Researcher: The target is a DUF6879 domain-containing protein from Actinomycetes, and the binder is a nanobody of 116 residues. Both are numbered sequentially along the chains shown.
Target: MRDLLNHAHGTQLTSAEYRADFGDRFWNAGPDGFWKIERRQTFQEPRDESWRAFNTGDWPTALRLIEEQRPDLEAEGRRLAEENIDAFRVRVVELPLTPYLAWELHLLRLVAETADQVRVIGPETAQPFEPLPELVLLGADVTYEVLYDDEGIAAGAARYIDRELTAACRQSLRQMFATGEDIQTFFEREVAPLPPPVG
Starting nanobody: EVQLVESGGGLVQAGGSLRLFCAASGFTSSNAWKAWLRQAPGKRREWVALIENGGEALYADSVKDRFTISRDNAKNTVSLQMNSLKPEDTAIYFCARGHHFAFRLWGQGTQVTVSS

Predicted complex (target, then binder):
């Protein structure tokens, strides 16, 4: 999929600019909706209180902080339904799980219960599309490549306003999503039996 | 019910000051970044100021050194102190709240008008 981005010119956005641009555009996404794929098996989330609790070994607090987000996520899910916006996420997951994924999949399961449709794929399913950038697609013509620094901390995005690029990326994400496993099924098999992860 | 409500807007002379407030209700998590955006007539909504969950404040170049974002997590409020106001600061100002990049919520906005 990176080949598609190599032929396009993006606008570089800082993390603050990206969050504002995404927020301004999201609720006008229309029928093409929201699509996201995450390929990396670990990130650093120093701005997330639940991640910090996980990272310092306080697993009960990490789980409690995830669950405290449920009312906010339920409100987003109700608005998605009211606005008729579909939201889809594909998570590439390698086994054995990294500690980060063992944490993140608790949050993604909650997101799937409340707002978005989430499916998990293995590296074999992802292979025909490699190399995979970290992508967010919004509506008919907006593609973001989410950028990360050398430590794995979110560092802004490259934004592409390009209908053909966005449609091509969305078709690839749709194919991967169609083969994906529902996150609840994956979670019960691969995550729920695990001991607390070590950050 | 989750809500964000902006207040403190109004008419002010160029060079003057104004303080905006945003009250959040119905939220159970403090694990969020908060921001102020603005929309001038005929323009797209643009970022003005953002405060990270850890307290770091970031500003757009056009307002740096004139505007200050601050928060009170106990009261679930965020404010924007606006000094040395210019006619080009005239806009509807929105507060916003987000978490994990997937959630976006903002209020109905408060009008700020700066006369020359």
């Amino acid at each position: 999929m990176r080949d598609l981005l190599n032929h396009a010119h993006g606008t570089q956005l800082t993390s603050a600019e990206y969050r504002a641009d995404f927020g301004d555009r999201f609720w006008n996404a229309g029928p093409d909706g929201f699509w996201k794929i995450e390929r990396r098996q670990t990130f650093q989330e120093p701005r997330d209180e639940s991640w910090r609790a996980f990272n310092t070994g306080d697993w009960p607090t990490a789980l409690r902080l995830i669950e405290e987000q449920r009312p906010d996520l339920e409100a987003e899910g109700r608005r998605l339904a009211e606005e008729n916006i579909d939201a889809f996420r594909v998570r590439v997951v390698e086994l054995p799980l990294t500690p980060y994924l063992a944490w993140e999949l608790h949050l993604l399961r909650l997101v799937a219960e409340t707002a978005d449709q989430v499916r998990v794929i293995g590296p074999e399913t992802a292979q025909p599309f490699e190399p995979l950038p970290e992508l967010v697609l919004l509506g008919a013509d907006v593609t973001y490549e989410v950028l990360y620094d050398d430590e794995g901390i979110a560092a802004g995005a490259a934004r592409y306003i390009d209908r053909e690029l966005t449609a091509a990326c969305r078709q690839s994400l749709r194919q991967m999503f169609a083969t994906g496993e529902d996150i609840q099924t994956f979670f019960e098999r691969e995550v729920a039996p695990l001991p607390p992860p070590v950050g | 019910e989750v809500q964000l409500v902006e207040s403190g807007g109004g008419l002010v002379q160029a060079g003057g000051s104004l303080r905006l407030f945003c009250a959040a209700s119905g939220f159970t998590s403090s694990n969020a970044w908060k921001a102020w955006l603005r929309q001038a007539p005929g323009k797209r909504r643009e970022w003005v100021a953002l405060i990270e969950n850890g307290g770091e404040a970031l500003y757009a170049d056009s307002v740096k050194d004139r505007f200050t974002i601050s928060r009170d997590n106990a009261k679930n409020t965020v404010s924007l102190q606006m000094n040395s106001l210019k006619p080009e600061d005239t806009a509807i100002y929105f507060c916003a709240r987000g978490h994990h990049f997937a959630f976006r919520l903002w209020g109905q906005g408060t009008q700020v008008t700066v006369s020359s």
Where does the nanobody sit?

Modeller: It sits on a highly charged surface. The target offers a helical stretch from Ser15 to Phe26, a loop around Glu45 to Asp48, a helix from Glu68 to Leu80, strand residues Lys36, Glu38 and Arg89, and a patch near Glu104 and Leu107. In the starting model, binder Arg44 and Arg45 pair with target Asp24, Glu52 pairs with Arg19 and Arg47, and Arg97 pairs with Asp72. Binder Trp47 lies against Ala16, Glu17 and Ala20.

Researcher: How far can these statements be trusted?

Modeller: Everything here, structures and outcomes alike, is computed from a model's scoring of the interface, not measured. Whether any of these designs really binds is unknown.

Researcher: The first variant carries Ser29Gly and Ser30Asp in CDR1 and Asn53Ala in CDR2. What happens?

Modeller: Predicted affinity falls, so the reference stays the starting design. Ser30 and Asn53 had hydrogen-bonded to target Glu49 and the backbone of Arg47; Asp30 and Ala53 make only slight contact there. Binder His99 gains a hydrogen bond to Asp72, which does not compensate. Asp30 probably suits this spot poorly, since its negative charge sits near Glu49 and Glu68.

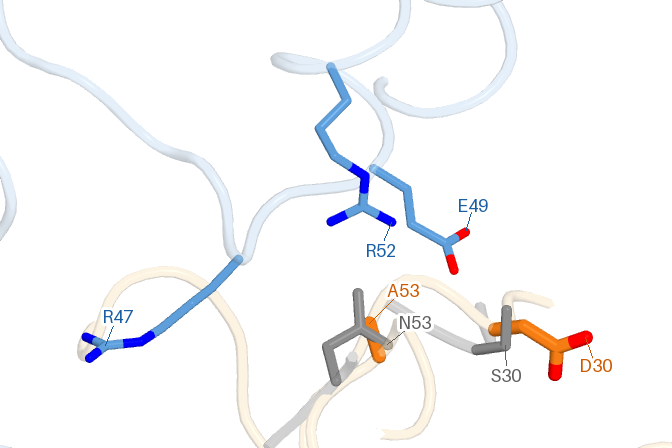
Ser30Asp and Asn53Ala near target Arg47, Glu49 and Arg52, with the old side chains in gray, the new ones in orange and the target's residues in blue. Dashes in these pictures mark polar contacts in a single prediction; the text goes by what most predictions agree on, which may be fewer bonds.

Researcher: Next, Phe27Lys in CDR1 with Leu50Asp and Glu52Gln in CDR2?

Modeller: This variant is expected to reduce affinity, and none of it is kept. Asp50 gains salt bridges with target Arg19 and Arg47, but Gln52 gives up the ones Glu52 made with the same two arginines, keeping hydrogen bonds to Arg47. Lys27 moves from Asp72 to Pro71. One likely cost is Leu50's nonpolar contact with Ala16, which a charged Asp cannot replace well.

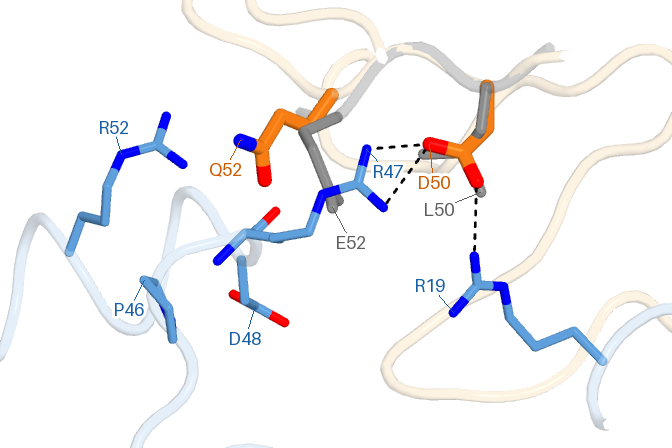
Leu50Asp and Glu52Gln near target Arg19, Pro46, Arg47, Asp48 and Arg52, with the old binder laid onto the new pose.

Researcher: And Trp33Asp in CDR1 with His100Arg and Ala102Glu in CDR3?

Modeller: Predicted affinity rises, and all three mutations enter the reference. Asp33 replaces Trp33's packing on target Arg19 with a salt bridge. Arg100 keeps the contact with Leu107 but loses His100's hydrogen bond to Asp48. Ala102 had touched the target only lightly; Glu102 pairs with Lys36 and Arg89, though Asp116 is an unfavourable negative neighbour. The new opposite-charge pairs plausibly help, but the three mutations are not separated here.

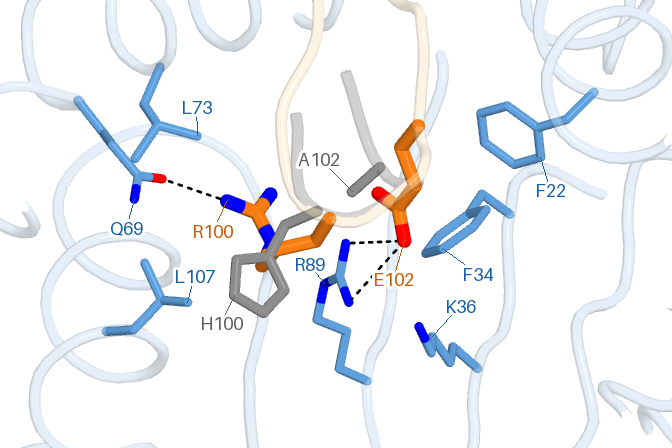
His100Arg and Ala102Glu near target Phe22, Phe34, Lys36, Gln69, Leu73, Arg89 and Leu107.

Researcher: What about Leu58Asn in CDR2 with His99Arg and Arg100His in CDR3?

Modeller: Predicted affinity falls sharply, and the reference is unchanged. His99 had hydrogen-bonded to target Gln69 and Asp72; Arg99 instead packs on Leu73 and pairs with Glu76. His100 regains the bond to Asp48 but leaves Leu107, and Asn58 has no lasting contact. Arg99 also lies near Arg89, so repulsion between like charges may contribute.

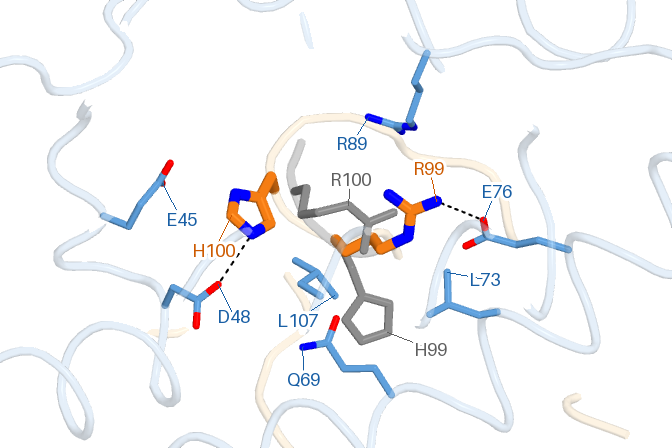
His99Arg and Arg100His near target Glu45, Asp48, Gln69, Leu73, Glu76, Arg89 and Leu107.

Researcher: Now three neighbours in CDR3: Phe101Ala, Phe103Tyr and Arg104Met?

Modeller: A large drop in affinity is predicted, and the reference stands. Ala101 loses most of Phe101's packing on target Arg19 and Ala154. Tyr103 leaves Arg19 for Phe26 and Glu76, and hydrogen-bonds to Asp116. Met104 keeps a backbone hydrogen bond to Trp27 but, being uncharged, cannot replace Arg104's salt bridges with Glu76 and Asp116, a likely part of the loss. The whole binder also shifts, so the blame cannot be divided.

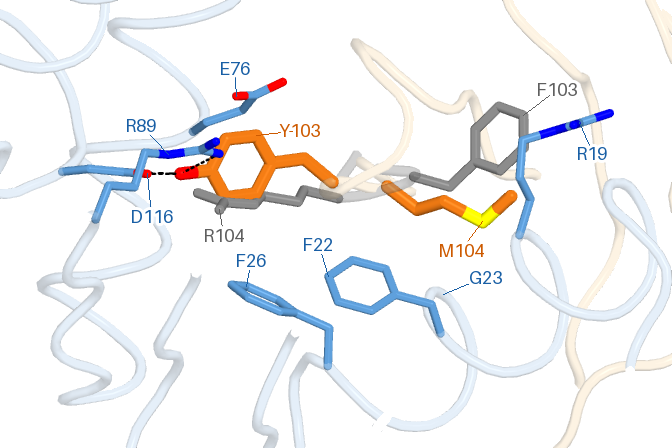
Phe103Tyr and Arg104Met near target Arg19, Phe22, Gly23, Phe26, Glu76, Arg89 and Asp116.

Researcher: Leu105Phe, alone, at the end of CDR3?

Modeller: This mutation is expected to reduce affinity greatly, so Leu105 stays. Phe105 still packs on target Ala75 and Glu76 but no longer on Asp72. Elsewhere, Asp33 loses its salt bridge with Arg19, and Trp47 its contact with Ala20. These changes seem too modest to explain so large a fall.

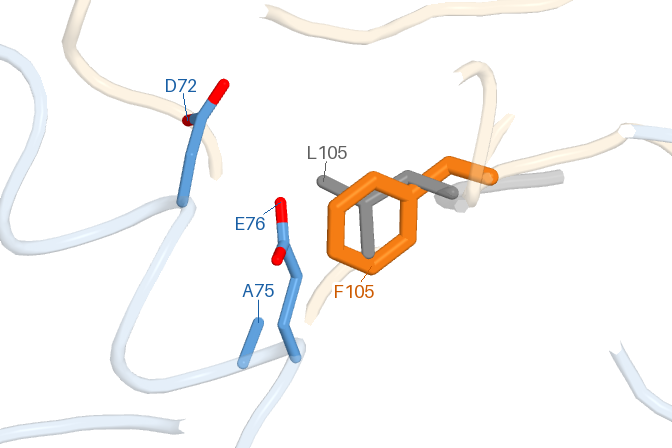
Leu105Phe near target Asp72, Ala75 and Glu76.

Researcher: Asn31Met in CDR1, Asn53Arg in CDR2 and Arg100Tyr in CDR3, together?

Modeller: Predicted affinity drops steeply, and nothing is carried forward. Met31 gains packing on target Glu49, while Arg53 loses the packing Asn53 had there. Tyr100 still rests on Leu107, without Arg100's positive charge. Binder Arg45 also loses its salt bridge with Asp24. Arg53 now sits close to Arg47, and that like-charge pairing may be one of the costs.

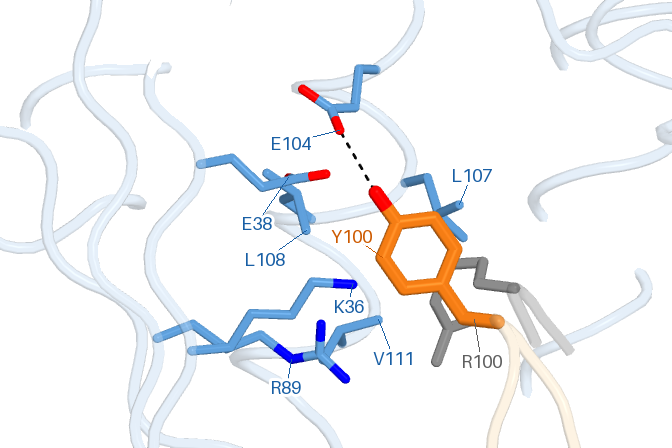
Arg100Tyr near target Lys36, Glu38, Arg89, Glu104, Leu107, Leu108 and Val111.

Researcher: Phe103Leu in CDR3, by itself?

Modeller: It is expected to enhance affinity, and Leu103 joins the reference. The residue packs on target Arg19 before and after. Around it, Phe101 gains packing on Arg47 and Glu102 on Phe34. Perhaps the smaller side chain leaves its neighbours more room to settle.

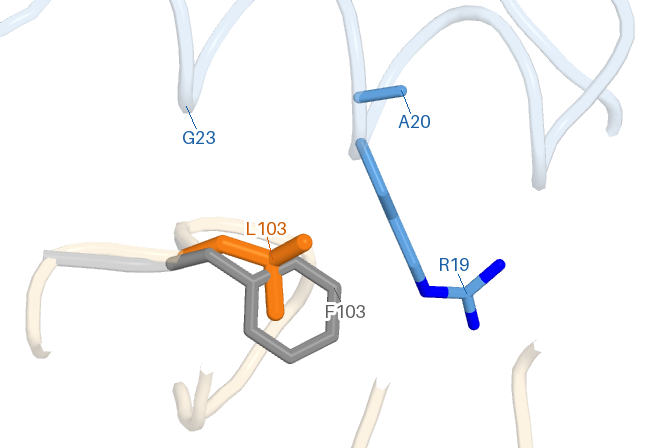
Phe103Leu near target Arg19, Ala20 and Gly23.

Researcher: Asp33Ser in CDR1, again a single mutation?

Modeller: Predicted affinity is essentially unchanged, so the reference keeps Asp33. Ser33 only grazes target Arg19, where Asp33 had formed a salt bridge. Glu52 and Phe101 also lose contacts with Arg47. The Asp33 bridge may matter little because Glu52 already supplies a negative charge near Arg19.

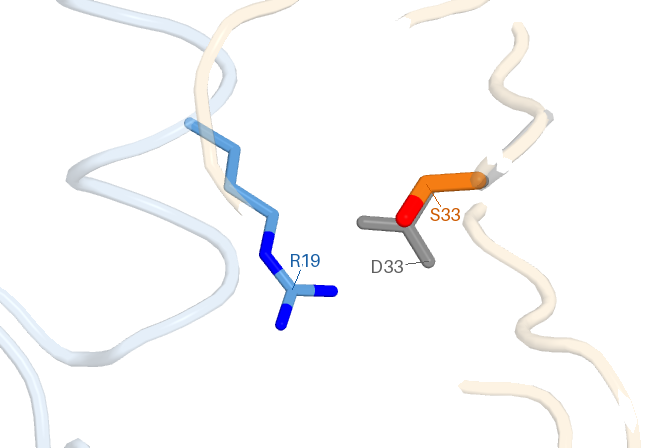
Asp33Ser near target Arg19.

Researcher: Gly54Ala in CDR2, with Arg104Lys and Leu105Phe in CDR3?

Modeller: Affinity is predicted to stay about level, and the reference is kept. Ala54 touches target Arg47 and Arg52 as lightly as Gly54 did. Lys104 keeps the salt bridge with Glu76 and the backbone hydrogen bond to Trp27, but loses the bridge to Asp116. Phe105 packs on Asp72 and Glu76. Lys104's retained positive charge probably helps it stand in for Arg. Phe105 is not costly in this setting, unlike when it was tried alone, and the contacts do not settle why.

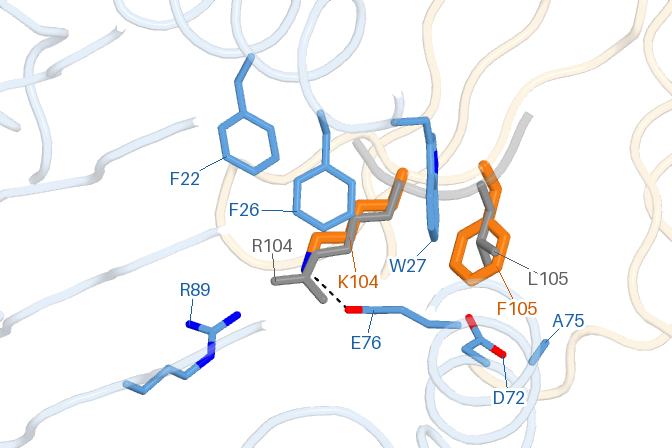
Arg104Lys and Leu105Phe near target Phe22, Phe26, Trp27, Asp72, Ala75, Glu76 and Arg89.

Researcher: Arg104Gly on its own?

Modeller: Predicted affinity collapses, and Arg104 remains. Arg104 had packed on target Phe26 and Glu76, bridged Glu76 and Asp116, and hydrogen-bonded through its backbone to Trp27. Gly104 merely brushes Trp27 and Arg79, and the binder shifts. With no side chain, Gly can supply neither the charge nor the packing, which likely accounts for much of the loss.

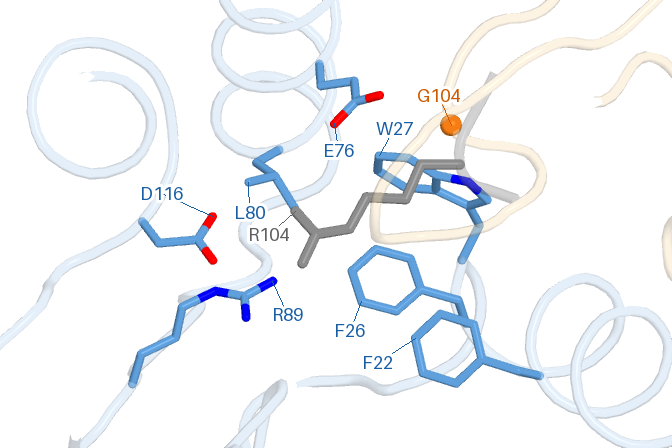
Arg104Gly near target Phe22, Phe26, Trp27, Glu76, Leu80, Arg89 and Asp116.

Researcher: Asn53Pro and Gly54Val in CDR2, with Leu105Ser in CDR3?

Modeller: This variant is expected to enhance affinity, and all three mutations enter the reference. Pro53 packs on target Glu49 as Asn53 did. Val54 packs on Arg47 and Arg52, which Gly54 only grazed. Ser105 abandons Leu105's contacts with Asp72, Ala75 and Glu76, while Thr28 and the backbone of Ser29 gain hydrogen bonds to Asp72. Val54's added nonpolar surface may help, though no variant isolates it.

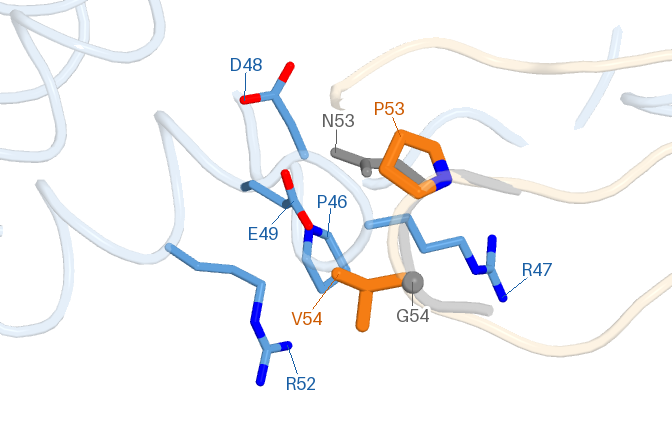
Asn53Pro and Gly54Val near target Pro46, Arg47, Asp48, Glu49 and Arg52.

Researcher: Glu52Asp in CDR2, with His99Pro and Ser105Leu in CDR3?

Modeller: Predicted affinity falls, and the reference is unchanged. Asp52 still pairs with target Arg47 but loses Arg19. Pro99 gives up His99's hydrogen bonds to Gln69 and Asp72. Leu105 regains packing on Asp72 and Glu76, without rescuing the variant. Asp is shorter than Glu, which may be why it no longer serves both arginines.

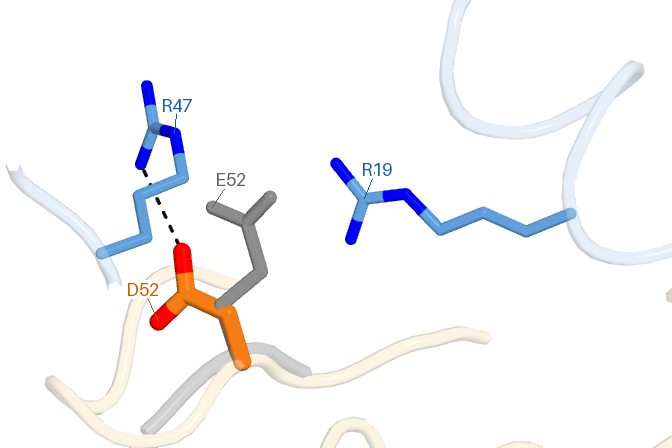
Glu52Asp near target Arg19 and Arg47.

Researcher: Arg104Tyr, alone?

Modeller: A large fall in affinity is predicted, so Arg104 stays. Tyr104 packs on target Glu76 but loses Phe26, the backbone hydrogen bond to Trp27, and the salt bridges with Glu76 and Asp116. An aromatic ring can pack, but it carries no positive charge for these acidic partners, a likely reason for the loss.

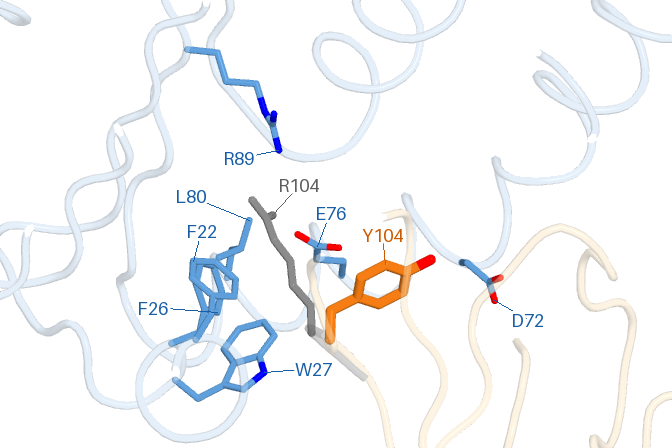
Arg104Tyr near target Phe22, Phe26, Trp27, Asp72, Glu76, Leu80 and Arg89.

Researcher: And Arg100Ile, also alone?

Modeller: It is expected to reduce affinity severely, and Arg100 is retained. In the current reference, Arg100 pairs with target Glu38, Glu45 and Glu104, hydrogen-bonds to Tyr100 and packs on Leu107. Ile100 makes no lasting contact. A nonpolar side chain cannot answer that cluster of negative charge, which probably explains much of the drop.

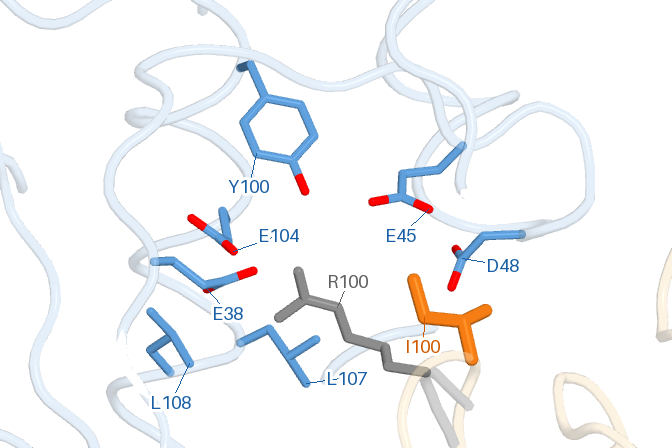
Arg100Ile near target Glu38, Glu45, Asp48, Tyr100, Glu104, Leu107 and Leu108.

Researcher: Which design stands as the best overall?

Modeller: The reference as it now is, with Trp33Asp, Asn53Pro, Gly54Val, His100Arg, Ala102Glu, Phe103Leu and Leu105Ser. Its predicted affinity is far above the starting design's, and its modelled pose is confident.
Best design: EVQLVESGGGLVQAGGSLRLFCAASGFTSSNADKAWLRQAPGKRREWVALIEPVGEALYADSVKDRFTISRDNAKNTVSLQMNSLKPEDTAIYFCARGHRFELRSWGQGTQVTVSS

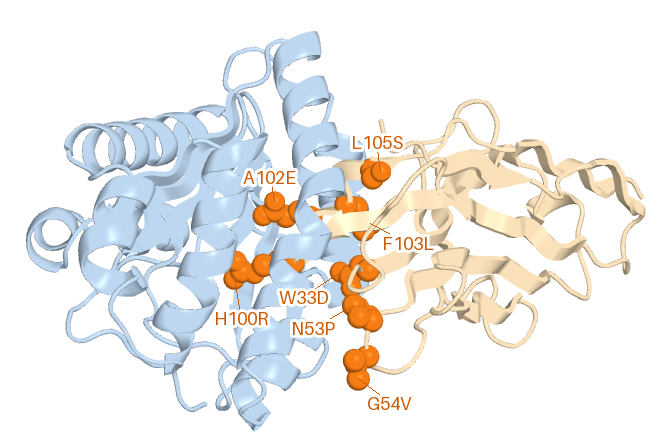
The whole complex, with the target in pale blue, the binder in pale orange and the side chains that differ from the start as orange spheres.

Researcher: What does this target want from a binder?

Modeller: Above all, the predictions favor matching its charges. Position 104 needs a positive side chain near Glu76 and Asp116: Gly and Tyr each fail badly alone, Met falls within a combination, and Lys holds level within one. Position 100 favors Arg for the acidic cluster at Glu38, Glu45 and Glu104. Ile fails there alone, while His and Tyr appear only in combinations that fall.

Glu52 suits Arg19 and Arg47, and His99 suits Gln69 and Asp72; their replacements all lose ground, but always alongside other mutations. Glu102 fits Lys36 and Arg89, though its own share of the gain is untested. At position 33, Asp and Ser are predicted to be equivalent.

Researcher: And the less charged positions?

Modeller: Leu is favored over Phe at 103, facing Arg19. Pro53 and Val54 arrive with a gain, but their separate effects are unknown. Position 105 is unsettled: Ser is in the best design, and Phe is harmful alone yet neutral in company. Arg44, Arg45, Trp47 and Arg97 are never varied, so their contacts are only suggestive.

What to avoid is removing the positive charge at 100 or 104. More tentatively, it also seems wise to avoid placing negative charge beside Glu49, or positive charge beside Arg47 or Arg89.